Student: The target is a REP-associated tyrosine transposase from Methylococcaceae, possibly just one domain of it: MTEYRQFYLPKAMWFFTVNLADRKNNHLLIDKIDVLRDAFRYVKQRKPFHIDAIVIMPDHLHAIWTLPSDDGDYSVRWNMLKGRFSRAI

The starting antibody Fv is: VH: EVQLLESGGGLVQPGGSLRLSCAASGFTLDEYGMAWVRQAPGKGLEWVSLLLEDSDRAYYADSVKGRFTISRDNSKNTLFLQMNRLRVEDTAVYFCVRDDIFLGHAFDLWGRGTLVTVSS VL: DIQMTQSPSTLSASVGDRVTMTCRASQTVYAFLAWYQQKPGKAPKLLIYQAYILQSGIPSRFSGSGSGTEFTLTISSLQPDDVATYYCQQNYSEYTFGLGTKVEIK

Predicted complex (target, then binder):
Amino acid sequence: MTEYRQFYLPKAMWFFTVNLADRKNNHLLIDKIDVLRDAFRYVKQRKPFHIDAIVIMPDHLHAIWTLPSDDGDYSVRWNMLKGRFSRAI
Amino acid sequence: EVQLLESGGGLVQPGGSLRLSCAASGFTLDEYGMAWVRQAPGKGLEWVSLLLEDSDRAYYADSVKGRFTISRDNSKNTLFLQMNRLRVEDTAVYFCVRDDIFLGHAFDLWGRGTLVTVSS
Amino acid sequence: DIQMTQSPSTLSASVGDRVTMTCRASQTVYAFLAWYQQKPGKAPKLLIYQAYILQSGIPSRFSGSGSGTEFTLTISSLQPDDVATYYCQQNYSEYTFGLGTKVEIK
Repeated sequence: MTEYRQFYLPKAMWFFTVNLADRKNNHLLIDKIDVLRDAFRYVKQRKPFHIDAIVIMPDHLHAIWTLPSDDGDYSVRWNMLKGRFSRAI
Repeated sequence: EVQLLESGGGLVQPGGSLRLSCAASGFTLDEYGMAWVRQAPGKGLEWVSLLLEDSDRAYYADSVKGRFTISRDNSKNTLFLQMNRLRVEDTAVYFCVRDDIFLGHAFDLWGRGTLVTVSS
Repeated sequence: DIQMTQSPSTLSASVGDRVTMTCRASQTVYAFLAWYQQKPGKAPKLLIYQAYILQSGIPSRFSGSGSGTEFTLTISSLQPDDVATYYCQQNYSEYTFGLGTKVEIK
């Protein structure tokens, strides 16, 4: 996994930088990392995707996803994830 | 309760085979990378193998490549390490570990370990 | 293959002392570095991940710093419960552990 992330970037891969904090809590993602993990699980079960890489910073994250060729809607996935996360915190 | 429980260690002769099992409870095993780490008596830690979440992609340390096979059975939430052509230098406590991608691939959950002794 | 060099191999200090140990990588691992504590007969326990982020449930006297090739674990006030061997681990390219720093109370 780690080695292949550095040398291979398939064409179906998408890079994201996402700010999930909308308050002045600059450690939200670390403090609520279990809620974040649950939100990812929730979305993956309903609209599958693969997380090739992810880095969780205190107030934002970076991610690389591989989406299915027949369902590449990353916007719906992020909306579902943000909604699940916001509602649970 | 979140736990990893290894079993299957024991005494085996050089050239023999052994299969380690690791039962996961409290979480779904295919949501995480899973790995084996070993520690020879009085020595440091050595990564042995990794199985990626949600896939059959497996990686191995050079010292075990071609001899060991990591696998899982998702219906039983169990990880395995098949060890063939064992050598005296494979003698170690073998830990089952969880690789958490949300924690930068840190090993956030460790089993208690199972001892493998390879001796004539 | 990325080599991890830990120093010192043994560190002896008094209760209440600030102790610092280092970990050096043979090439950049960016911030993909973790620190573990291991007591005799026990499995290792994650202390720090991503170089500086404290794992849940770990006392705040532990802290990590560094990036690239040079990393430091600091215990701000050494306690008797901190007697253990500490391992760094890069997880940028495969996984490589340092040989450990054994911390003792003098």

Tutor: All structures and binding effects here are computational predictions, with no experimental measurements behind them.

Student: Numbering each chain sequentially, what do VH L52K, VH D100Q and VL E94M do?

Tutor: The predicted effect is strongly negative. In the starting design, our reference, VH D100 in CDR-H3 forms a salt bridge with target R37, while the other two positions make no lasting contact. The candidate cannot be placed reliably on the target. Losing the acid may matter, but the edits cannot be separated.

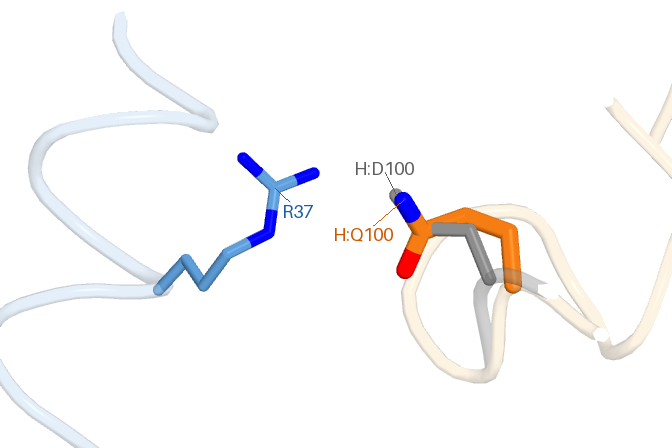
VH D100Q beside target R37, with the old side chain in gray, the new one in orange and the target in blue. These views use one predicted model apiece and draw its polar contacts as dashes; some don't hold up in repeat predictions, and the text doesn't count them.

Student: What about VH D100W with VL Q50M?

Tutor: This candidate is predicted to bind far more weakly. Tryptophan cannot keep the salt bridge to target R37, and methionine lacks the amide of VL Q50, in CDR-L2, which hydrogen-bonds to the backbone of target I56. No clear binding position emerges, and either loss could be responsible.

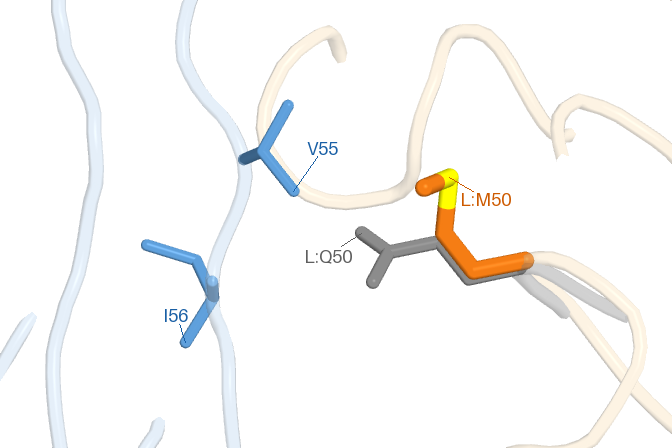
VL Q50M near target V55 and I56, overlaid on the reference pose.

Student: And VH D54G, VH Y59K and VL F32E?

Tutor: They make binding less likely, by the model. In CDR-H2, VH D54 only grazes target K44 and VH Y59 has no regular partner, but VL F32 in CDR-L1 rests against target V55. A charge plausibly suits that nonpolar spot poorly, though the candidate's placement is too uncertain to tell.

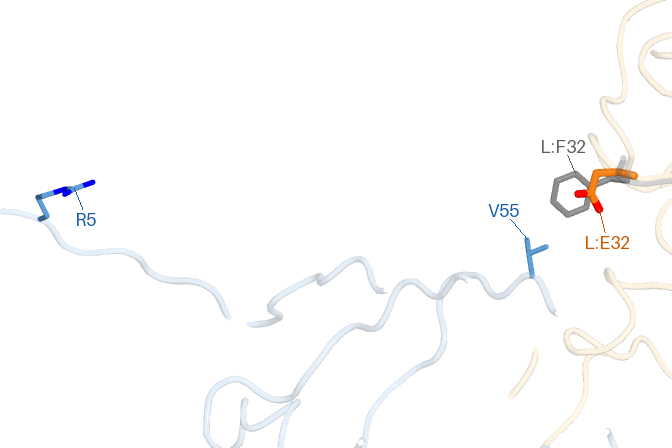
VL F32E with target R5 and V55.

Student: How do VH L52G, VH I101V and VL E94G fare?

Tutor: The predicted effect is negative, and the pose is unresolved. Only VH I101 has a steady contact to lose, against target I54 on a strand. Valine offers less nonpolar surface, and the glycines may loosen CDR-H2 and CDR-L3.

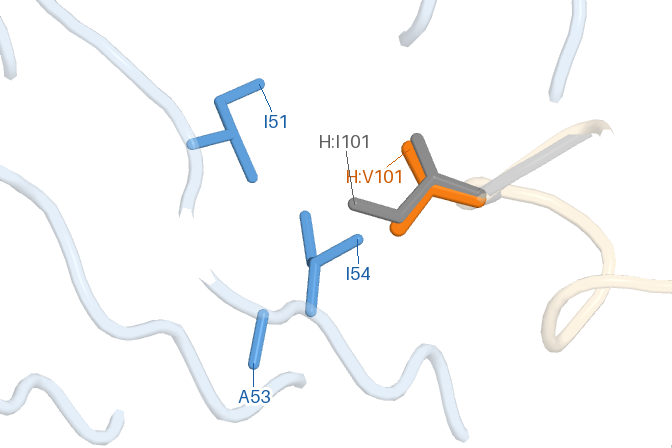
VH I101V with target I51, A53 and I54.

Student: Suppose the edits are VH Y59F and VL Y49M.

Tutor: Binding becomes much less likely, by the model, with no dependable pose. VH Y59 makes no steady contact, and the framework residue VL Y49 merely brushes target I30 and I33. Those contacts do not explain so large a drop.

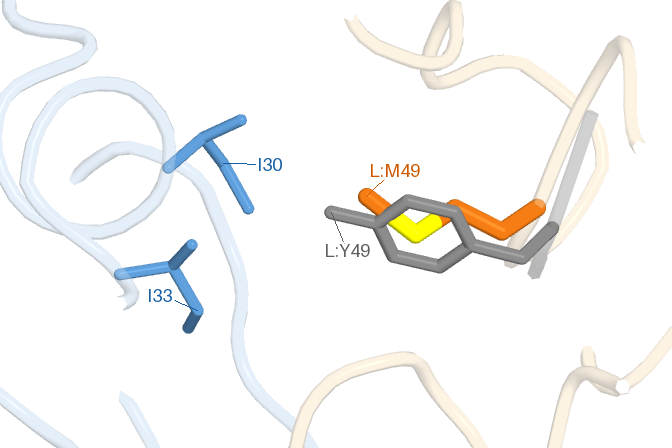
VL Y49M near target I30 and I33.

Student: What happens with VH E53D, VH Y59A and VH L103F?

Tutor: The candidate is predicted to bind much more weakly. In the reference, VH E53 skims target H50 and I51, and VH L103 in CDR-H3 skims target I33. A bulkier ring need not improve a loose contact, but without a trustworthy pose the cause stays open.

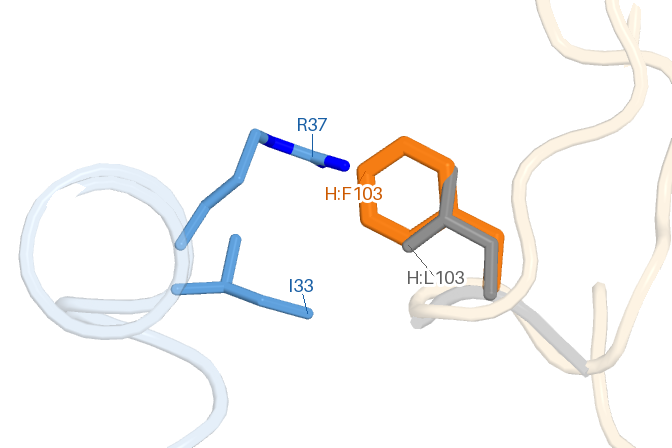
VH L103F near target I33 and R37.

Student: What of VH D54S, VH D100N and VL Y49W?

Tutor: Their predicted effect is strongly negative, and the complex is ill-defined. The edits remove an acid near target K44, enlarge the ring beside target I30 and I33, and neutralize the partner of target R37. Asparagine keeps roughly aspartate's shape, so this hints that charge matters at VH 100, although each replacement there comes with other edits.

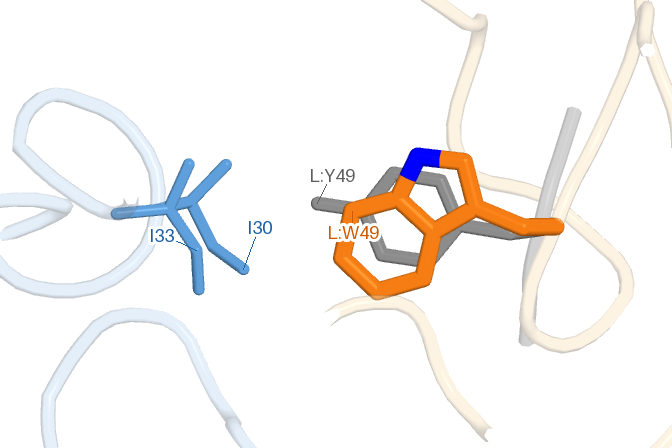
VL Y49W near target I30 and I33.

Student: How about VL Y52F and VL N91H?

Tutor: The predicted effect is about neutral, so the reference stays. VL Y52 in CDR-L2 lightly touches target M57 and P58, and phenylalanine keeps only the touch on M57. VL 91 in CDR-L3 has no steady partner either way. The pose moves, but the tyrosine hydroxyl seems dispensable here.

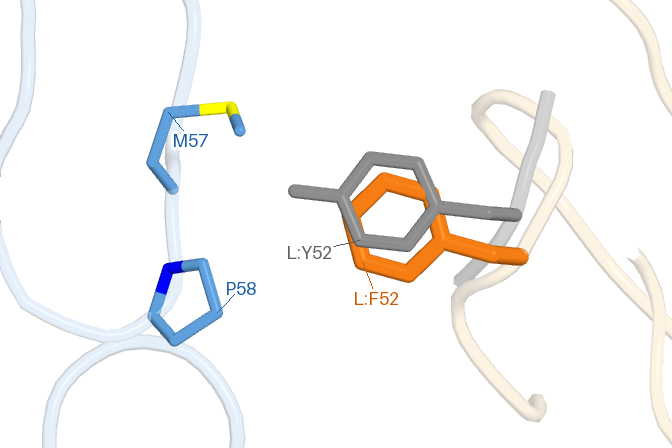
VL Y52F beside target M57 and P58.

Student: And VH L52D, VH I101V and VL N91A?

Tutor: Weaker binding is predicted. VH V101 still sits against target I54, and VL A91, like the asparagine, has no steady contact. The new VH D52 brushes target H50, while VH R57 gains packing on target H50 and a salt bridge to target D52. Added contacts evidently do not guarantee improvement, and these leave the decline unexplained.

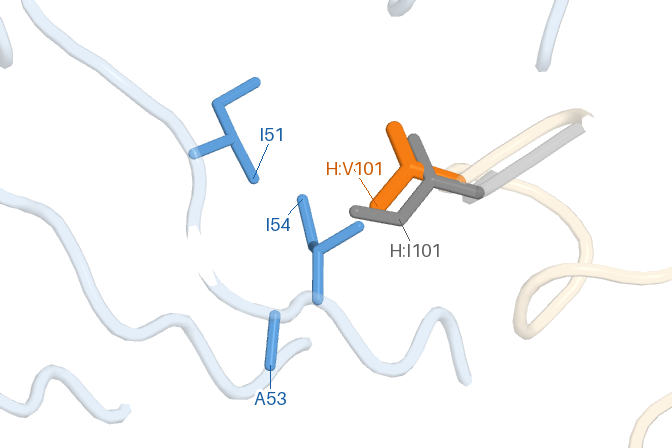
VH I101V among target I51, A53 and I54.

Student: What do VH L103R and VH H105S give?

Tutor: A candidate far less likely to bind, by the model. VH L103 has only its slight touch on target I33, and VH H105 has no lasting contact. Both lie in CDR-H3, so the loop's shape could be disturbed, but no reliable structure shows which edit matters.

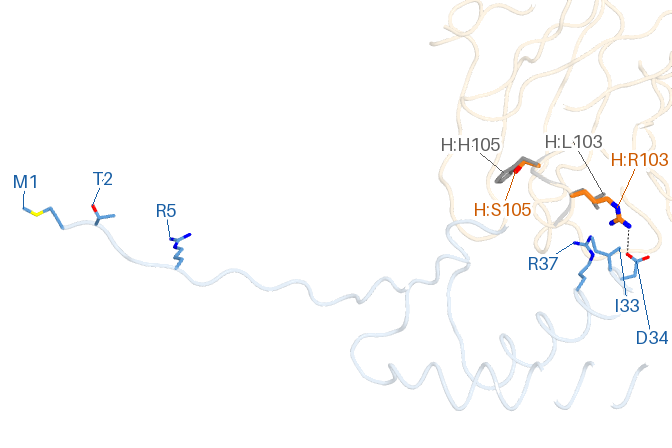
VH L103R and VH H105S with target M1, T2, R5, I33, D34 and R37.

Student: What about VH Y32F with VH L103Y?

Tutor: The predicted effect is strongly negative, with no settled pose. VH Y32 in CDR-H1 lies at the edge of target R37 and loses a hydroxyl that could accept a hydrogen bond. VH 103 gains a ring beside target I33. Either edit could upset the fit against that helix.

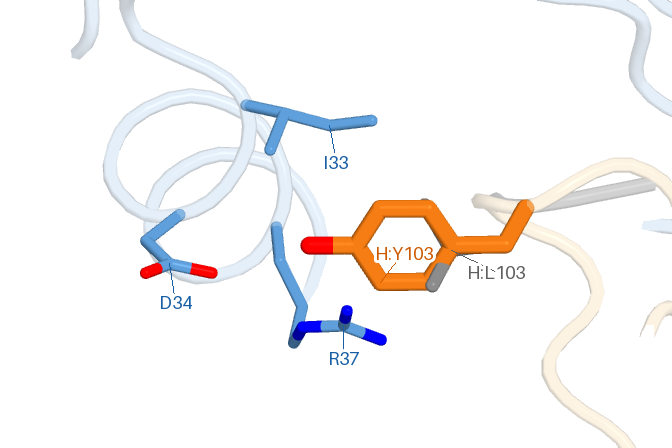
VH L103Y near target I33, D34 and R37.

Student: And VH H105S with VL N91G?

Tutor: Much weaker binding is predicted, and the placement is again uncertain. Neither original residue steadily contacts the target, so any explanation is indirect. Both candidates carrying VH H105S fare badly, suggesting that the histidine may support CDR-H3.

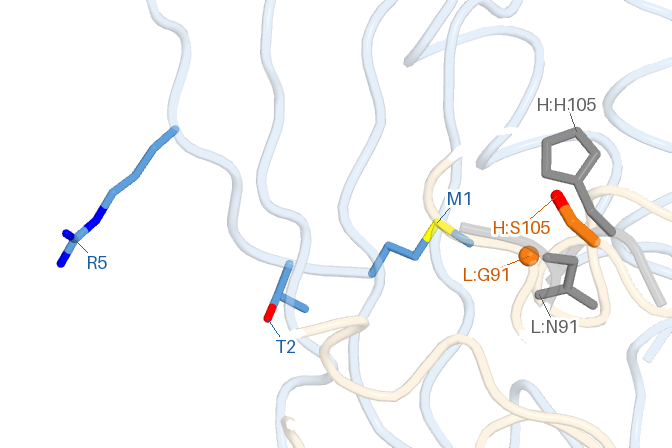
VH H105S and VL N91G with target M1, T2 and R5.

Student: How do VH F102R and VL F32N do?

Tutor: By the model, the candidate is far less likely to bind. VH F102 in CDR-H3 nestles between target L36, R37 and F40 on the helix and target I54 and I56 on the strand. Arginine would bring positive charge into this largely hydrophobic site, while asparagine removes the ring against target V55. No convincing pose remains, plausibly because that nonpolar packing is lost.

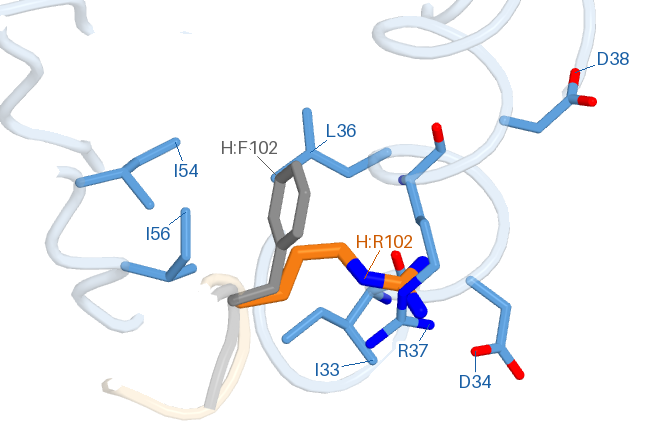
VH F102R overlaid on the reference pose, amid target I33, L36, R37, I54 and I56.

Student: What follows from VH L29F and VH L103R?

Tutor: The predicted effect is positive, and this candidate becomes the reference. Where leucine only grazes target I33, VH R103 lays its long side chain against it, despite bringing like charge near target R37. VH 29 in CDR-H1 has no steady contact before or after. Since VH L103R fares badly alongside VH H105S, context matters: the serine may hurt, the phenylalanine may help from within, or both.

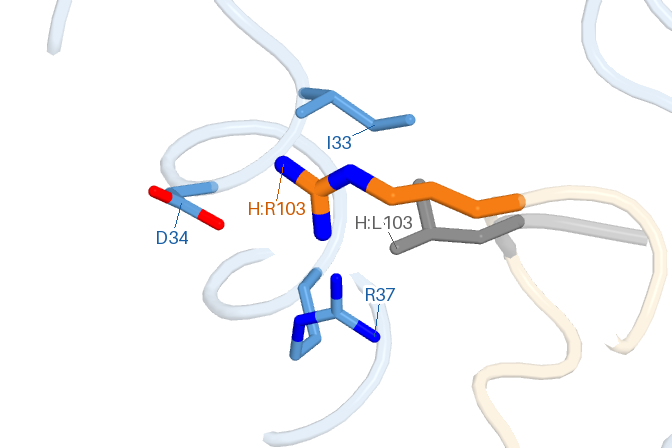
VH L103R with target I33, D34 and R37.

Student: From there, what about VH E31D, VL Y30S and VL Q55H?

Tutor: This candidate is predicted to bind more tightly and takes over as the reference, keeping the earlier pair of edits. VH E31 in CDR-H1 lies against target R37 and R41 and forms a salt bridge with R41. The shorter aspartate keeps the bridge and the R37 contact, though it comes close to the like-charged target D38. Packing on target R41 passes to VH T28. Neither VL position contacts the target steadily, before or after. A snugger CDR-H1 is plausible, but no edit can take sole credit.

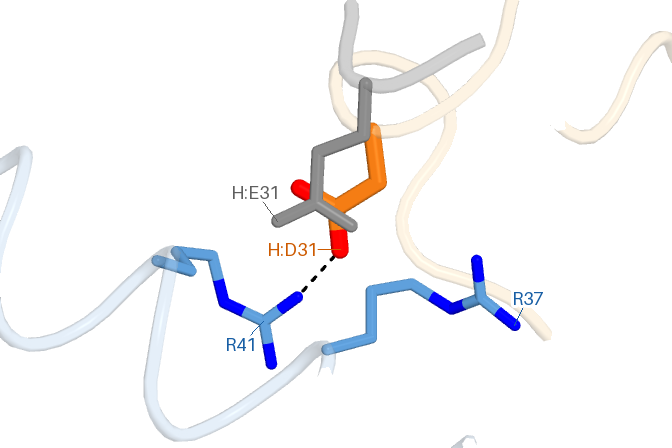
VH E31D beside target R37 and R41.

Student: What do VH R103M and VL I53V do?

Tutor: The predicted effect is strongly negative, so the reference is unchanged. In it, VH R103 packs against target I33 and also forms a salt bridge with target D34. Methionine loses the bridge and only brushes target I33 and R37. VL 53 in CDR-L2 keeps its contact with target I30, but VL Y52 loses its packing on target M57. VH D31 no longer crowds target D38, yet easing repulsion apparently does not repay these losses.

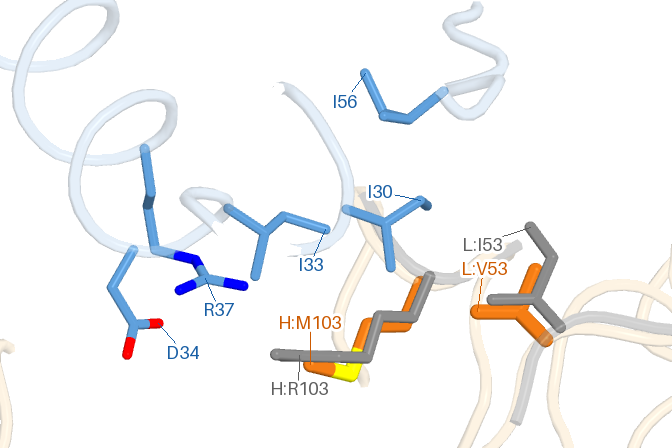
VH R103M and VL I53V with target I30, I33, D34, R37 and I56.

Student: And VH Y32G, VH R57G and VH R103L?

Tutor: Binding is much less likely, by the model. In the reference, VH Y32 packs against target R37 and hydrogen-bonds to it; glycine does neither. VH 57 loses its light touch on target H50 and I51, and VH L103 gives up the bridge to target D34, only skimming I33 and R37. The pose shifts, taking VH D31 off target R37 and VH F102 off target L36. A new salt bridge between VH E53 and target K44 seems unable to replace that hold on the helix.

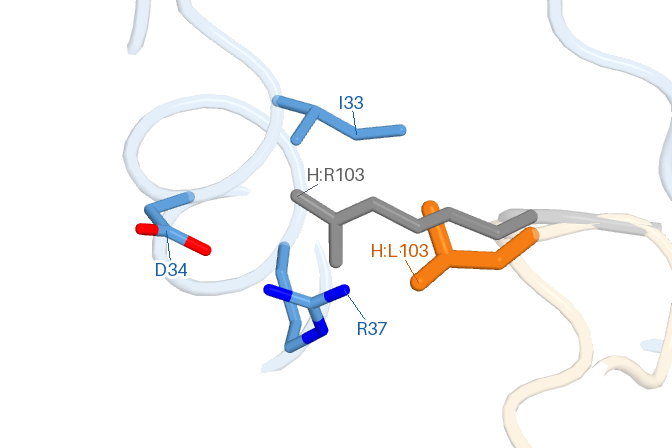
VH R103L near target I33, D34 and R37.

Student: Which design comes out best overall?

Tutor: The one carrying VH L29F, VH E31D, VH L103R, VL Y30S and VL Q55H. It is predicted to bind far more tightly than the start, with moderate confidence in its interface. Its sequence is: VH: EVQLLESGGGLVQPGGSLRLSCAASGFTFDDYGMAWVRQAPGKGLEWVSLLLEDSDRAYYADSVKGRFTISRDNSKNTLFLQMNRLRVEDTAVYFCVRDDIFRGHAFDLWGRGTLVTVSS VL: DIQMTQSPSTLSASVGDRVTMTCRASQTVSAFLAWYQQKPGKAPKLLIYQAYILHSGIPSRFSGSGSGTEFTLTISSLQPDDVATYYCQQNYSEYTFGLGTKVEIK

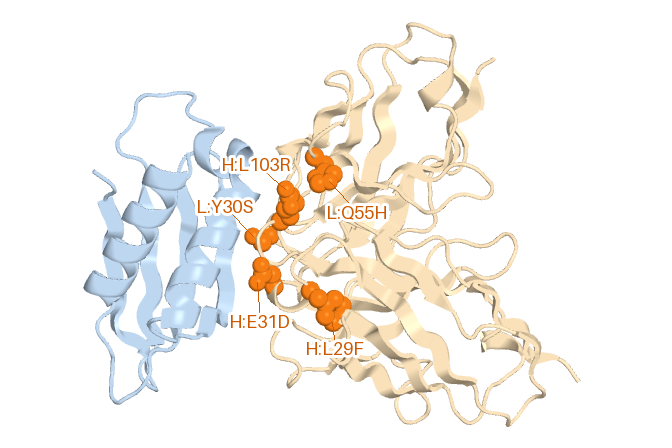
The whole final complex, with the target in pale blue, the binder in pale orange and side chains differing from the start as orange spheres.

Student: So what does this target want from a binder?

Tutor: The predictions favor a hydrophobic center bordered by complementary charges. The aromatic VH F102 fits among target I33, L36, R37, F40, I54 and I56. Around it, nonpolar surfaces meet: VH I101 with target I54, VL F32 with target V55, VL Y52 with target M57, and VL I53 with target I30. The amide of VL Q50 hydrogen-bonds to the target I56 backbone.

Along the helix, they favor acids at VH 100 and VH 31 for target R37 and R41, tyrosine at VH 32 for target R37, and VH T28 against target R41. Arginine at VH 103 offers both packing on target I33 and charge for target D34.

They argue against neutralizing VH D100, putting charge in the hydrophobic center, using aromatic or purely nonpolar residues at VH 103, and assuming that a residue with little contact, such as VH H105, is free to change. Because every candidate combines edits, each of these preferences remains an inference.